# Designing a minibinder for an iron-sulfur cluster biogenesis domain

How do you grip a surface that is part grease, part charge and part bare backbone? That is the problem posed by our target, an FeS cluster biogenesis domain-containing protein from Micrococcales. An exposed strand edge offers hydrogen bonds, nonpolar side chains lie beside it, and polar loops surround both. A partner has to cover the grease without stranding polar groups away from water.

The target sequence is: MLTLTENASTAVRDLTSRAGLPDSGGLRIAESEQQLGSFELALVPEAVPGDEVIDSSGATVFVSQQTSTLLSDLTLDADPSATGSPGFTLAPQQG

The starting binder, 82 residues long, is: SLRPYSPKEFGKNGKKWEELVKLLREIGLSAVIFLKDDKTLLLEIYNKKGNPIRMYLFRASEKNLKLMIEDAFKFYEKEKNQ

Co-folded model of the target and the binder:
Amino acid sequence: MLTLTENASTAVRDLTSRAGLPDSGGLRIAESEQQLGSFELALVPEAVPGDEVIDSSGATVFVSQQTSTLLSDLTLDADPSATGSPGFTLAPQQG
Amino acid sequence: SLRPYSPKEFGKNGKKWEELVKLLREIGLSAVIFLKDDKTLLLEIYNKKGNPIRMYLFRASEKNLKLMIEDAFKFYEKEKNQ
Repeated sequence: MLTLTENASTAVRDLTSRAGLPDSGGLRIAESEQQLGSFELALVPEAVPGDEVIDSSGATVFVSQQTSTLLSDLTLDADPSATGSPGFTLAPQQG
Repeated sequence: SLRPYSPKEFGKNGKKWEELVKLLREIGLSAVIFLKDDKTLLLEIYNKKGNPIRMYLFRASEKNLKLMIEDAFKFYEKEKNQ
């Protein structure tokens, strides 16, 4: 299952709040159709049917069904020092 | 490390990138490509308020830069019709 760092959870909460999304909204992650192993991230008002839903410290992340296995050993992180950018990354889980 | 991609680094993709940025600006959006940790291309698209609304994470290569820009064009095509 994809995990989030504290920085990533904070970034997701901030982005969803600033986007004015309903409580059902969150950050959706899907593998790129053009390049396997690459990802698209979007703020959406609700899950797509079949999405995996991950709730981490009040941050809601949706993972497309086709992408779920690919992310299962990864962690979403964010760069708290990045100006104007959440600086999301996906990295292997370490323990 | 996270740094903006410079115009020189776009190589053959520079013309398409400039076109995308111009088109996004016409509908009130802006975009930047960053390089993270010398490994990952991060393209972020922002609304007028400066909030990121669409992001792409691709492994850094010239081929993947091209594909990422193409994906962002598809996003533009959908957005311009809203």

Every structure here is computed, and so is every verdict on binding; nothing is measured.

At the start, the binder's fourth strand runs along the target's edge, with binder Met55 and Leu57 pairing backbone to backbone with target Leu41 and Phe39. Binder Arg54 and Lys36 form salt bridges to target Glu40 and Asp79, and the binder's second helix meets the target loop around Gln35. We compare each variant with the parent sequence, meaning the best design so far. Substitutions are always in the binder.

## L67F

We begin with L67F, which underperforms badly in silico. Leu67, in the binder's second helix, rests against target Gln35 and makes a backbone hydrogen bond to target Gln34. With phenylalanine, the binder cannot be placed reliably. A rigid ring may be too bulky beside this loop, and we keep leucine.

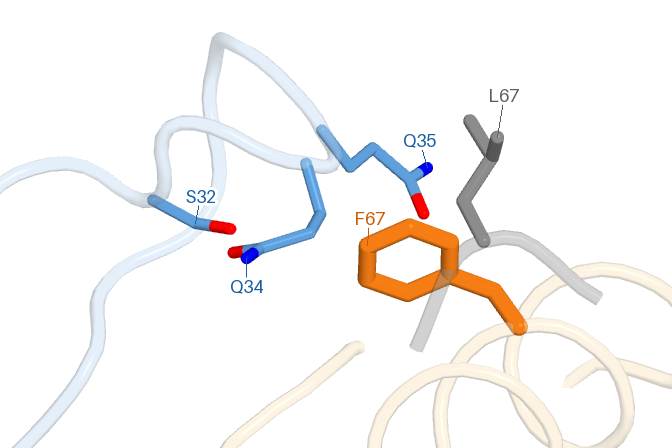
L67F near target Ser32, Gln34 and Gln35, with the old side chain gray, the new one orange and target residues blue. Throughout, dashed lines are the polar contacts of just the one model drawn; some don't hold up in repeat predictions, and the text doesn't count them.

## K36E, L57E and N64D

Together, K36E, L57E and N64D are predicted to weaken binding sharply. No dependable complex emerges, so we reason from the parent. Glutamate at binder position 36, on the second strand, would face target Asp79, formerly a salt-bridge partner. At 57 it would put charge among target Leu41, Phe88 and Leu90. Binder Asn64, in the second helix, contacts target Gln35. The first two substitutions look costly, but we cannot apportion blame.

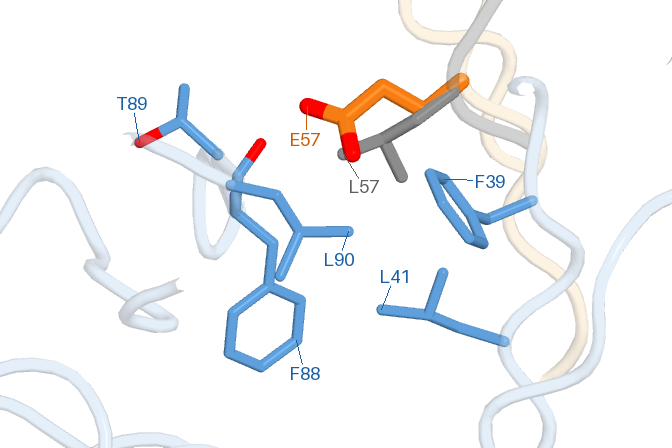
L57E laid onto the parent's pose, with target Phe39, Leu41, Phe88, Thr89 and Leu90.

## N51D

N51D comes out far behind in the prediction. Asn51, in a binder loop, only grazes target Arg18. Aspartate makes a salt bridge with it, and binder Lys49 gains a hydrogen bond to that arginine's backbone. These contacts do not explain the loss, and they warn us that an attractive ion pair guarantees nothing.

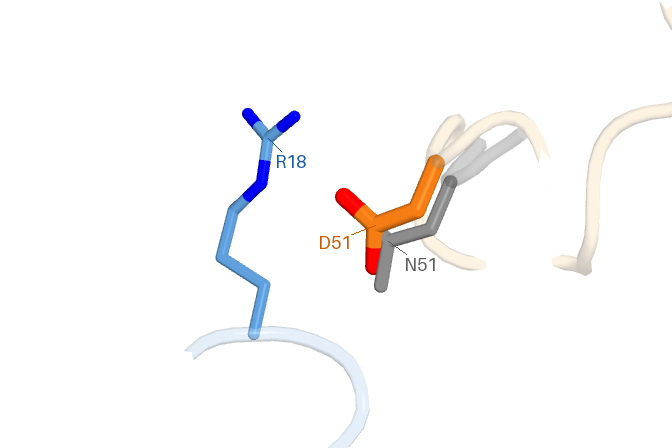
N51D beside target Arg18.

## Y5I, V32E and K39G

With Y5I, V32E and K39G, the modelled interaction gets stronger. These positions lie in a binder loop and the second and third strands, and none holds the target before or after. Elsewhere, binder Ile53 gains a backbone pairing with target Leu43, while the Lys36 bridge to target Asp79 and contacts with target Pro86 and Thr89 are lost. Perhaps an indirect adjustment extends the strand pairing. All three substitutions enter the parent sequence.

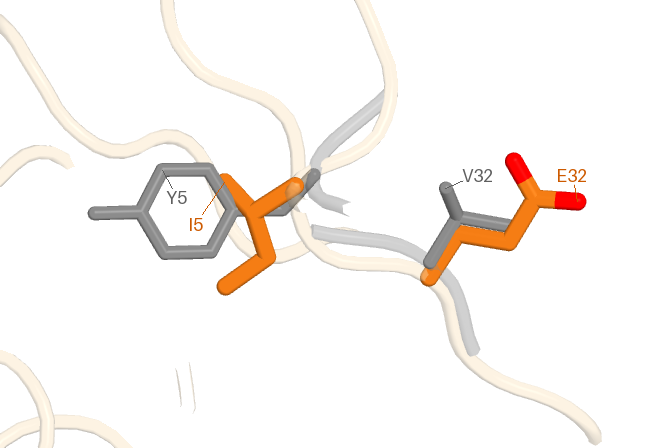
Y5I and V32E, with no target residue close enough to draw.

## K36N, E44D and F73I

The variant carrying K36N, E44D and F73I outperforms its parent in silico. Binder Asn36 still touches target Thr89 but lacks lysine's hydrogen bonds to that residue and to target Gly87. On the binder's third strand, the shorter Asp44 preserves the hydrogen bond to target Ser85. Position 73, in the second helix, stays out of the interface.

Nearby, binder Leu2 and Met55 pick up target Gly87 and Pro86, while binder Leu57 trades target Leu41 and Phe88 for Thr89. Shorter side chains may let the surfaces settle differently, though no single substitution can claim the gain. We carry all three forward.

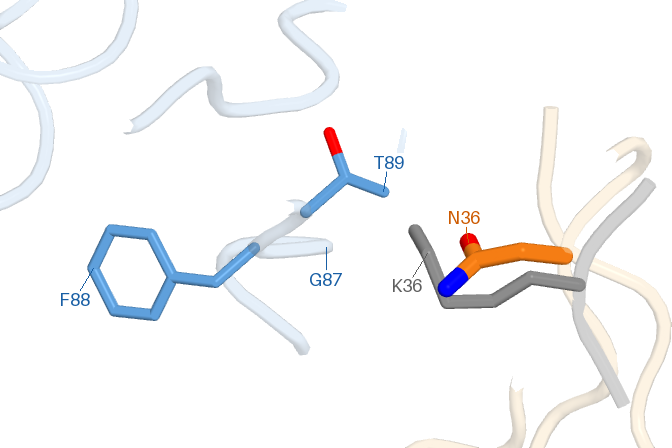
K36N beside target Gly87, Phe88 and Thr89.

## P52A, R54A and M68V

P52A, R54A and M68V make a variant that is greatly inferior by the score. In the parent, binder loop residue Pro52 nestles against target Leu15 and Pro86, Arg54 on the fourth strand pairs with target Glu40, and helical Met68 reaches target Ser38. With all three side chains reduced, the arrangement becomes uncertain, plausibly because packing and charge pairing are removed together.

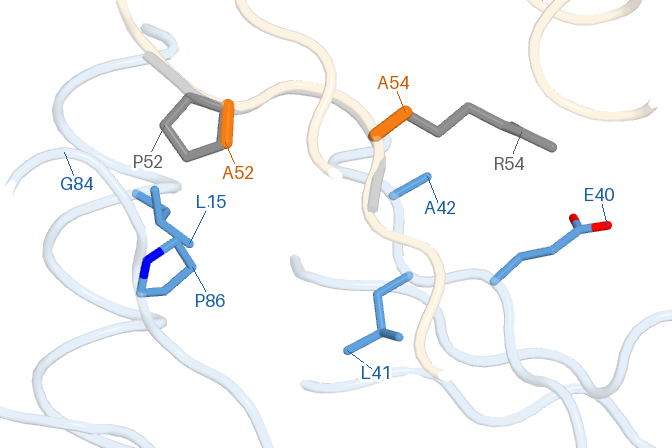
P52A and R54A laid onto the parent's pose, with target residues including Leu15, Glu40 and Pro86.

## N51E

N51E is predicted to weaken binding. Binder Asn51 now lies against target Arg18, and glutamate does likewise, without forming a salt bridge. The contacts offer no explanation. Since both acids lose, on different parents, we can infer that this loop position prefers a neutral amide to a negative charge.

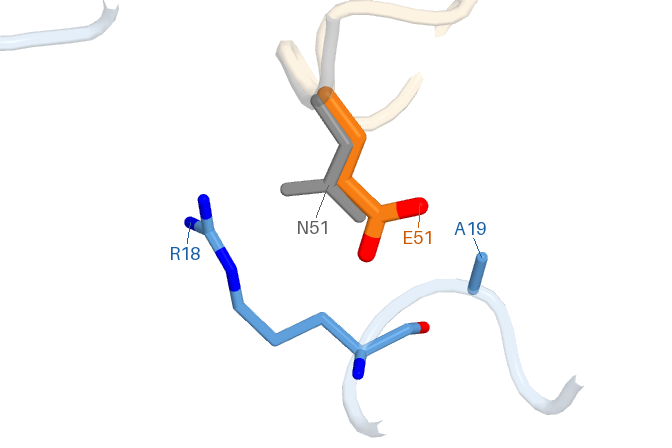
N51E near target Arg18 and Ala19.

## F10M

F10M comes out ahead in the prediction. Neither residue at this binder loop position makes lasting contact with the target, so the interface does not tell us why. Flexible methionine might suit the binder's own fold better than a ring. Met10 joins the parent sequence.

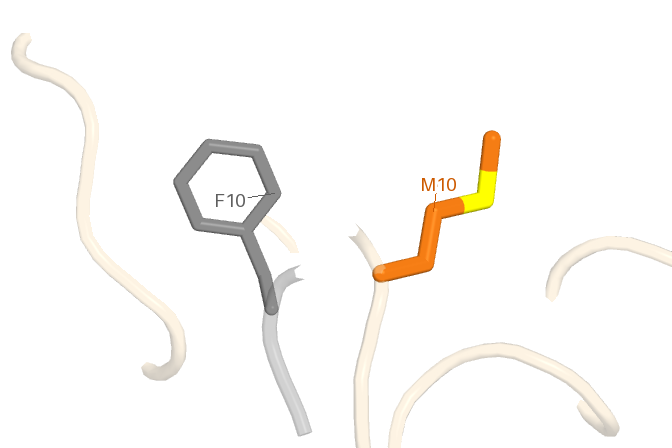
F10M, with no target residue near enough to be shown.

## F34P, D38S and F58H

The modelled interaction gets much weaker with F34P, D38S and F58H. On the binder's second strand, proline keeps little of Phe34's contact with target Ser85, and loop residue 38 loses its faint touch on target Thr89 and Leu90. His58, on the fourth strand, retains contact with target Ser38 and adds a hydrogen bond to the target's Gly37 backbone.

But the binder shifts. Its Ile53 pairing with target Leu43 disappears, as does a hydrogen bond that Asn36 makes to the target's Phe88 backbone in the current parent. Proline, which lacks a backbone NH, may distort its strand.

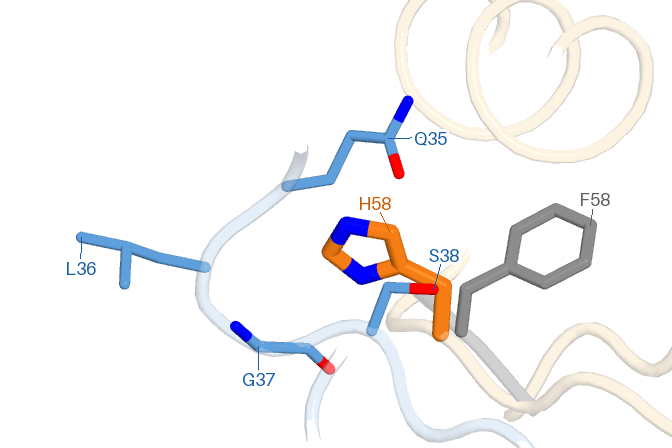
F58H beside target Gln35, Leu36, Gly37 and Ser38.

## S1T, L67W and D71F

Combining S1T, L67W and D71F leaves the design far behind in the prediction, with no trustworthy placement. In the parent, the binder's terminal Ser1 makes a backbone hydrogen bond to target Asp79, while helical Leu67 and Asp71 meet target Gln35 and Gln34. Removing Asp71 could relieve repulsion from target Glu40, but two large rings now face a polar loop. Crowding would be consistent with L67F.

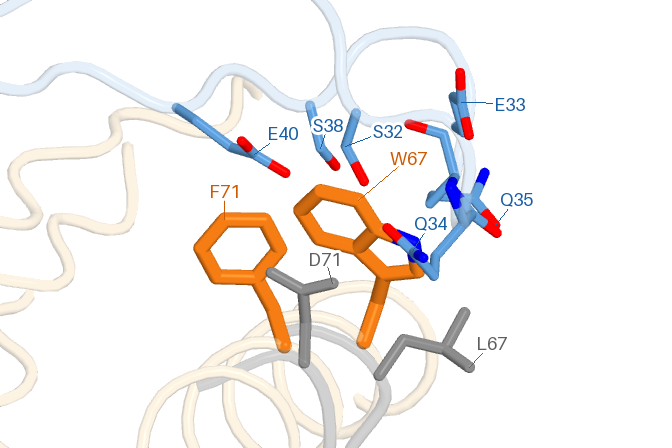
D71F and L67W laid onto the parent's pose, with target residues including Gln34, Gln35 and Glu40.

## Y56F, F58G and D71M

Y56F, F58G and D71M together underperform by a wide margin in silico. On the binder's fourth strand, Tyr56 loses its hydroxyl beside target Glu40, and Phe58 loses the side chain that covered target Ser38. Methionine removes the binder's charge near target Gln34 and Glu40. The resulting model is too uncertain to read, though glycine could both leave a gap and loosen the pairing strand.

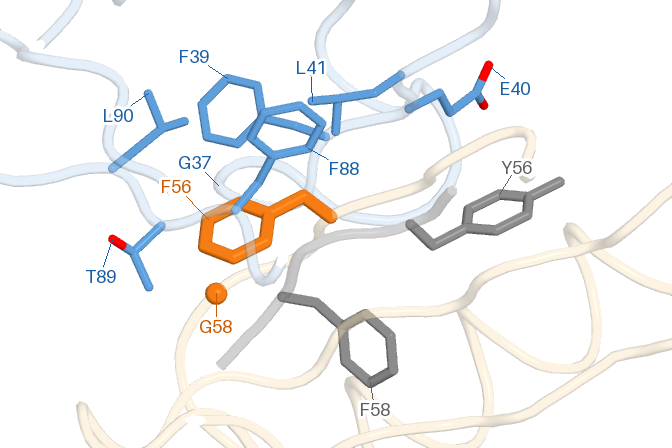
Y56F and F58G laid onto the parent's pose, with target residues including Gly37, Phe39 and Glu40.

## M55F

M55F is about level with the parent by the score. Binder Met55 sits against target Leu41, Pro86 and Phe88. Phenylalanine keeps those contacts and the backbone pairing, and reaches target Leu15 and Leu27 too. Binder Leu57 and Phe58 also gain contacts, but Asn36 lets go of target Phe88 and Thr89, and Met68 of target Ser32. The hydrophobic pocket seems to accept a ring, with gains and losses cancelling. Methionine stays.

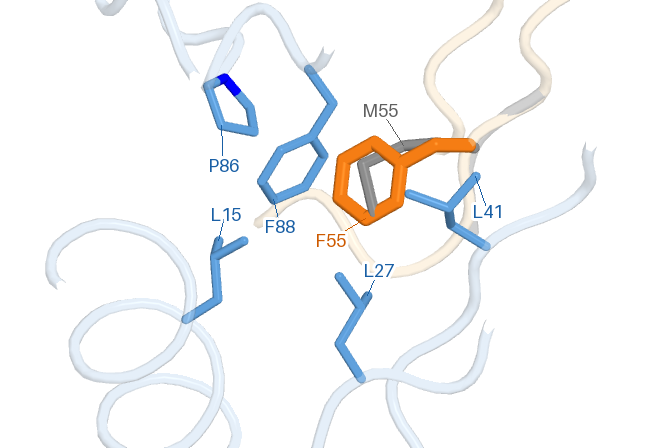
M55F among target Leu15, Leu27, Leu41, Pro86 and Phe88.

## P52D

P52D is predicted to weaken binding severely. Here we see binder Pro52 replaced on its own, and the complex is no longer well defined. Aspartate would bring charge against nonpolar target Leu15 and Pro86, and remove the ring that restrains the binder loop. Either effect could account for the result.

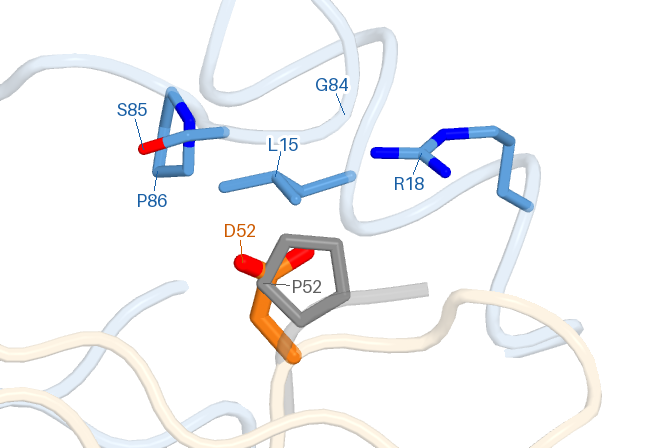
P52D near target Leu15, Arg18, Gly84, Ser85 and Pro86.

## S1D, Y56F and L57F

The variant with S1D, Y56F and L57F is markedly inferior by the score. Binder Asp1 exchanges a backbone hydrogen bond to target Asp79 for an encounter between like charges. Phe56 still lies against target Glu40. Phe57 keeps its strand pairing and spreads onto target Phe39, Leu41 and Phe88, yet binder Asn36 loses target Phe88 and Thr89. Repulsion or displacement by the larger ring may outweigh the added packing.

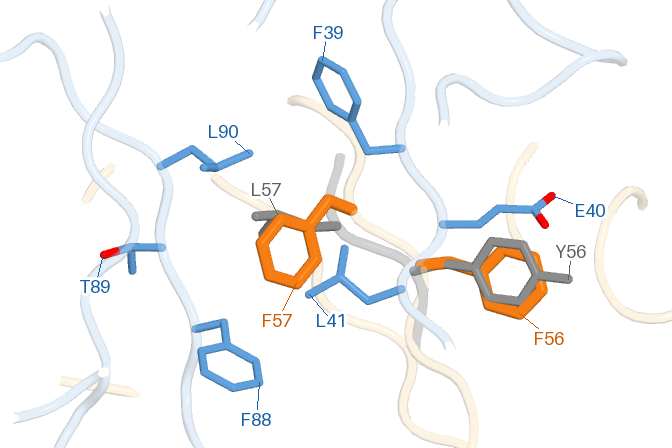
L57F and Y56F with target Phe39, Glu40, Leu41, Phe88, Thr89 and Leu90.

## I53Q, M55L and N64Y

With I53Q, M55L and N64Y, the modelled interaction becomes far weaker and its geometry unreliable. Binder Ile53 and Met55 pair with target Leu43 and Leu41, whereas helical Asn64 only brushes target Gln35 and Ser38. Backbone bonds need no particular side chain, but glutamine favors a strand less than isoleucine does. Branched leucine might also fit the pocket poorly, or tyrosine crowd the loop.

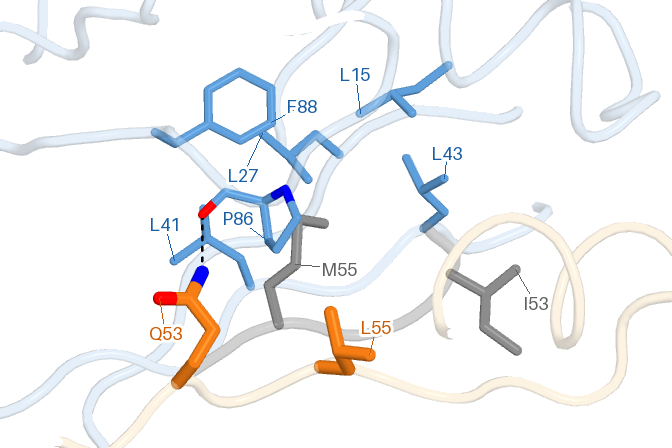
M55L and I53Q with target residues including Leu41, Leu43 and Phe88.

## S1L, I53S and L57F

S1L, I53S and L57F also underperform heavily in silico. All three binder positions make backbone hydrogen bonds in the parent, to target Asp79, Leu43 and Phe39 respectively, and the variant yields no credible docking. A polar residue at 53 and a ring at 57 have now each appeared in repeated losses, though never alone.

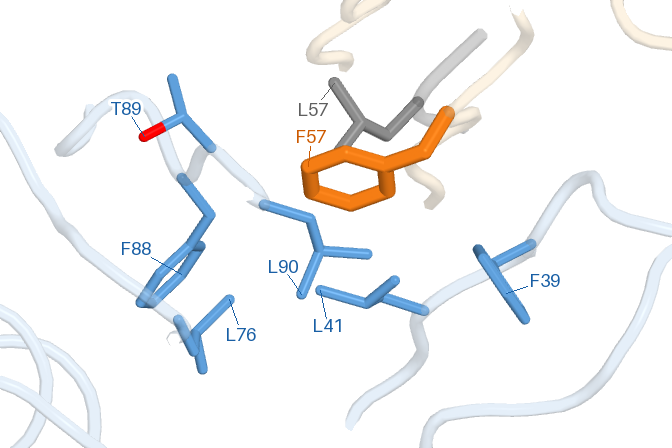
L57F near target Phe39, Leu41, Leu76, Phe88, Thr89 and Leu90.

## L2M, N36D and D38S

L2M, N36D and D38S come out behind in the prediction. On the binder's first strand, Met2 keeps target Gly87 and reaches Ala82, but loses the backbone bond to target Asp79. Binder Asp36 drops the hydrogen bond to target Phe88, and binder Ser38 loses touch with the target. Despite gains elsewhere, the Ile53 pairing also goes. Aspartate lacks asparagine's side-chain hydrogen-bond donor, which may contribute.

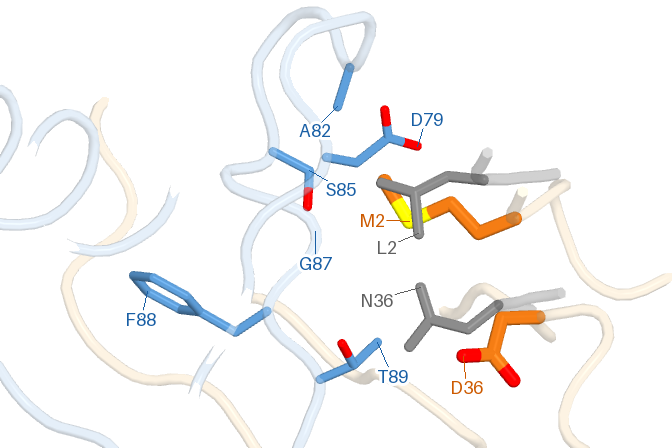
L2M and N36D with target residues including Asp79, Ala82, Gly87 and Phe88.

## P52R, R54K and F58H

P52R, R54K and F58H are predicted to weaken binding greatly. The binder docks in a different way altogether. Its Arg52 leaves the Leu15 and Pro86 patch to hydrogen-bond with target Ser38 and Phe39, Lys54 pairs with target Asp79 instead of Glu40, and His58 moves from target Ser38 to Ser85. These new contacts apparently cannot replace the original fit.

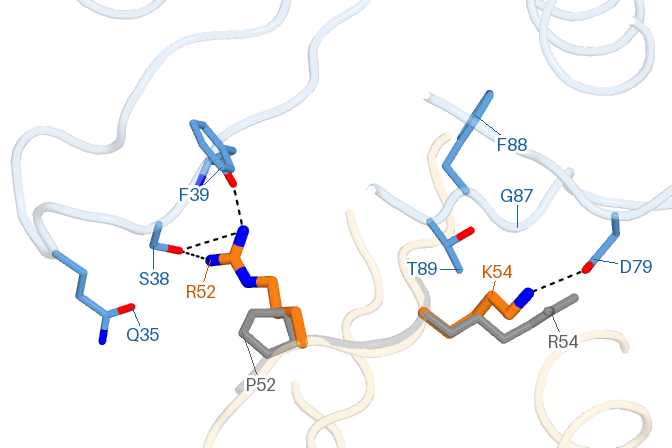
P52R and R54K, with the old binder laid onto the new pose, near target residues including Ser38, Phe39 and Asp79.

## N36K, D44E and Y46K

N36K, D44E and Y46K prove far inferior by the score. Binder Lys36 keeps target Thr89 but loses the bond to the target's Phe88 backbone. Glu44 still hydrogen-bonds to target Ser85, which position 46 on the third strand only skims, before and after. Binder Ile53 loses its pairing, and Met55 loses target Pro86. The result fits a preference for shorter residues at 36 and 44, but Y46K clouds that inference.

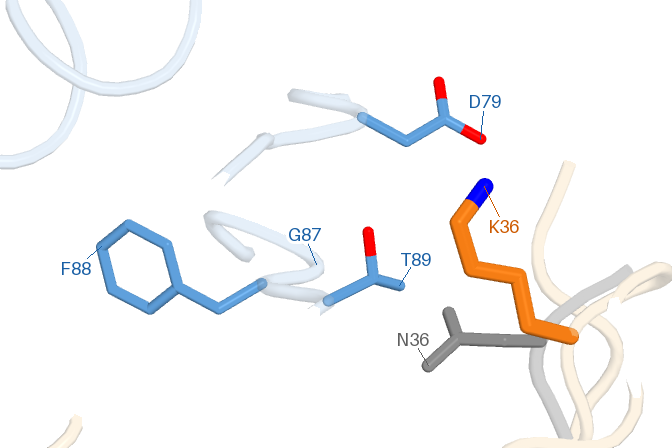
N36K near target Asp79, Gly87, Phe88 and Thr89.

## What this target wants

The best design carries Y5I, F10M, V32E, K36N, K39G, E44D and F73I. Its modelled interface is confident, and it far outperforms the start in silico.

Its sequence is: SLRPISPKEMGKNGKKWEELVKLLREIGLSAEIFLNDDGTLLLDIYNKKGNPIRMYLFRASEKNLKLMIEDAIKFYEKEKNQ

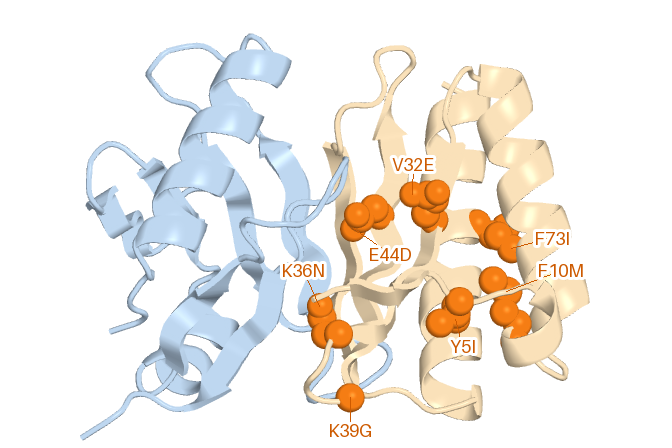
The whole final complex, with the target pale blue, the binder pale orange and side chains that differ from the start as orange spheres.

The predictions favor a binder strand that pairs along the target's edge, with Ile53, Met55 and Leu57 opposite target Leu43, Leu41 and Phe39. Nonpolar side chains suit these positions, and 55 accepts phenylalanine without benefit. Binder Pro52 covers target Leu15 and Pro86, Arg54 answers target Glu40, and Tyr56 and Phe58 provide aromatic cover along the edge.

Around that strand, the models favor compact polar residues: binder Asn36 by the target's Phe88 backbone, Asp44 by target Ser85 and neutral Asn51 by target Arg18. The binder's first two residues hold target Asp79 through their backbone, and Leu67 suits the glutamine-rich loop. Positions outside the interface, such as 10, can matter as well.

The clearest things to avoid, by these predictions, are an acid at binder position 51 or 52 and an aromatic ring at 67. Combined substitutions also counsel against acids facing target Asp79, charge at 57, and proline or glycine in the contacting strands. Above all, the predictions favor preserving the strand pairing and its nonpolar packing over adding an isolated contact.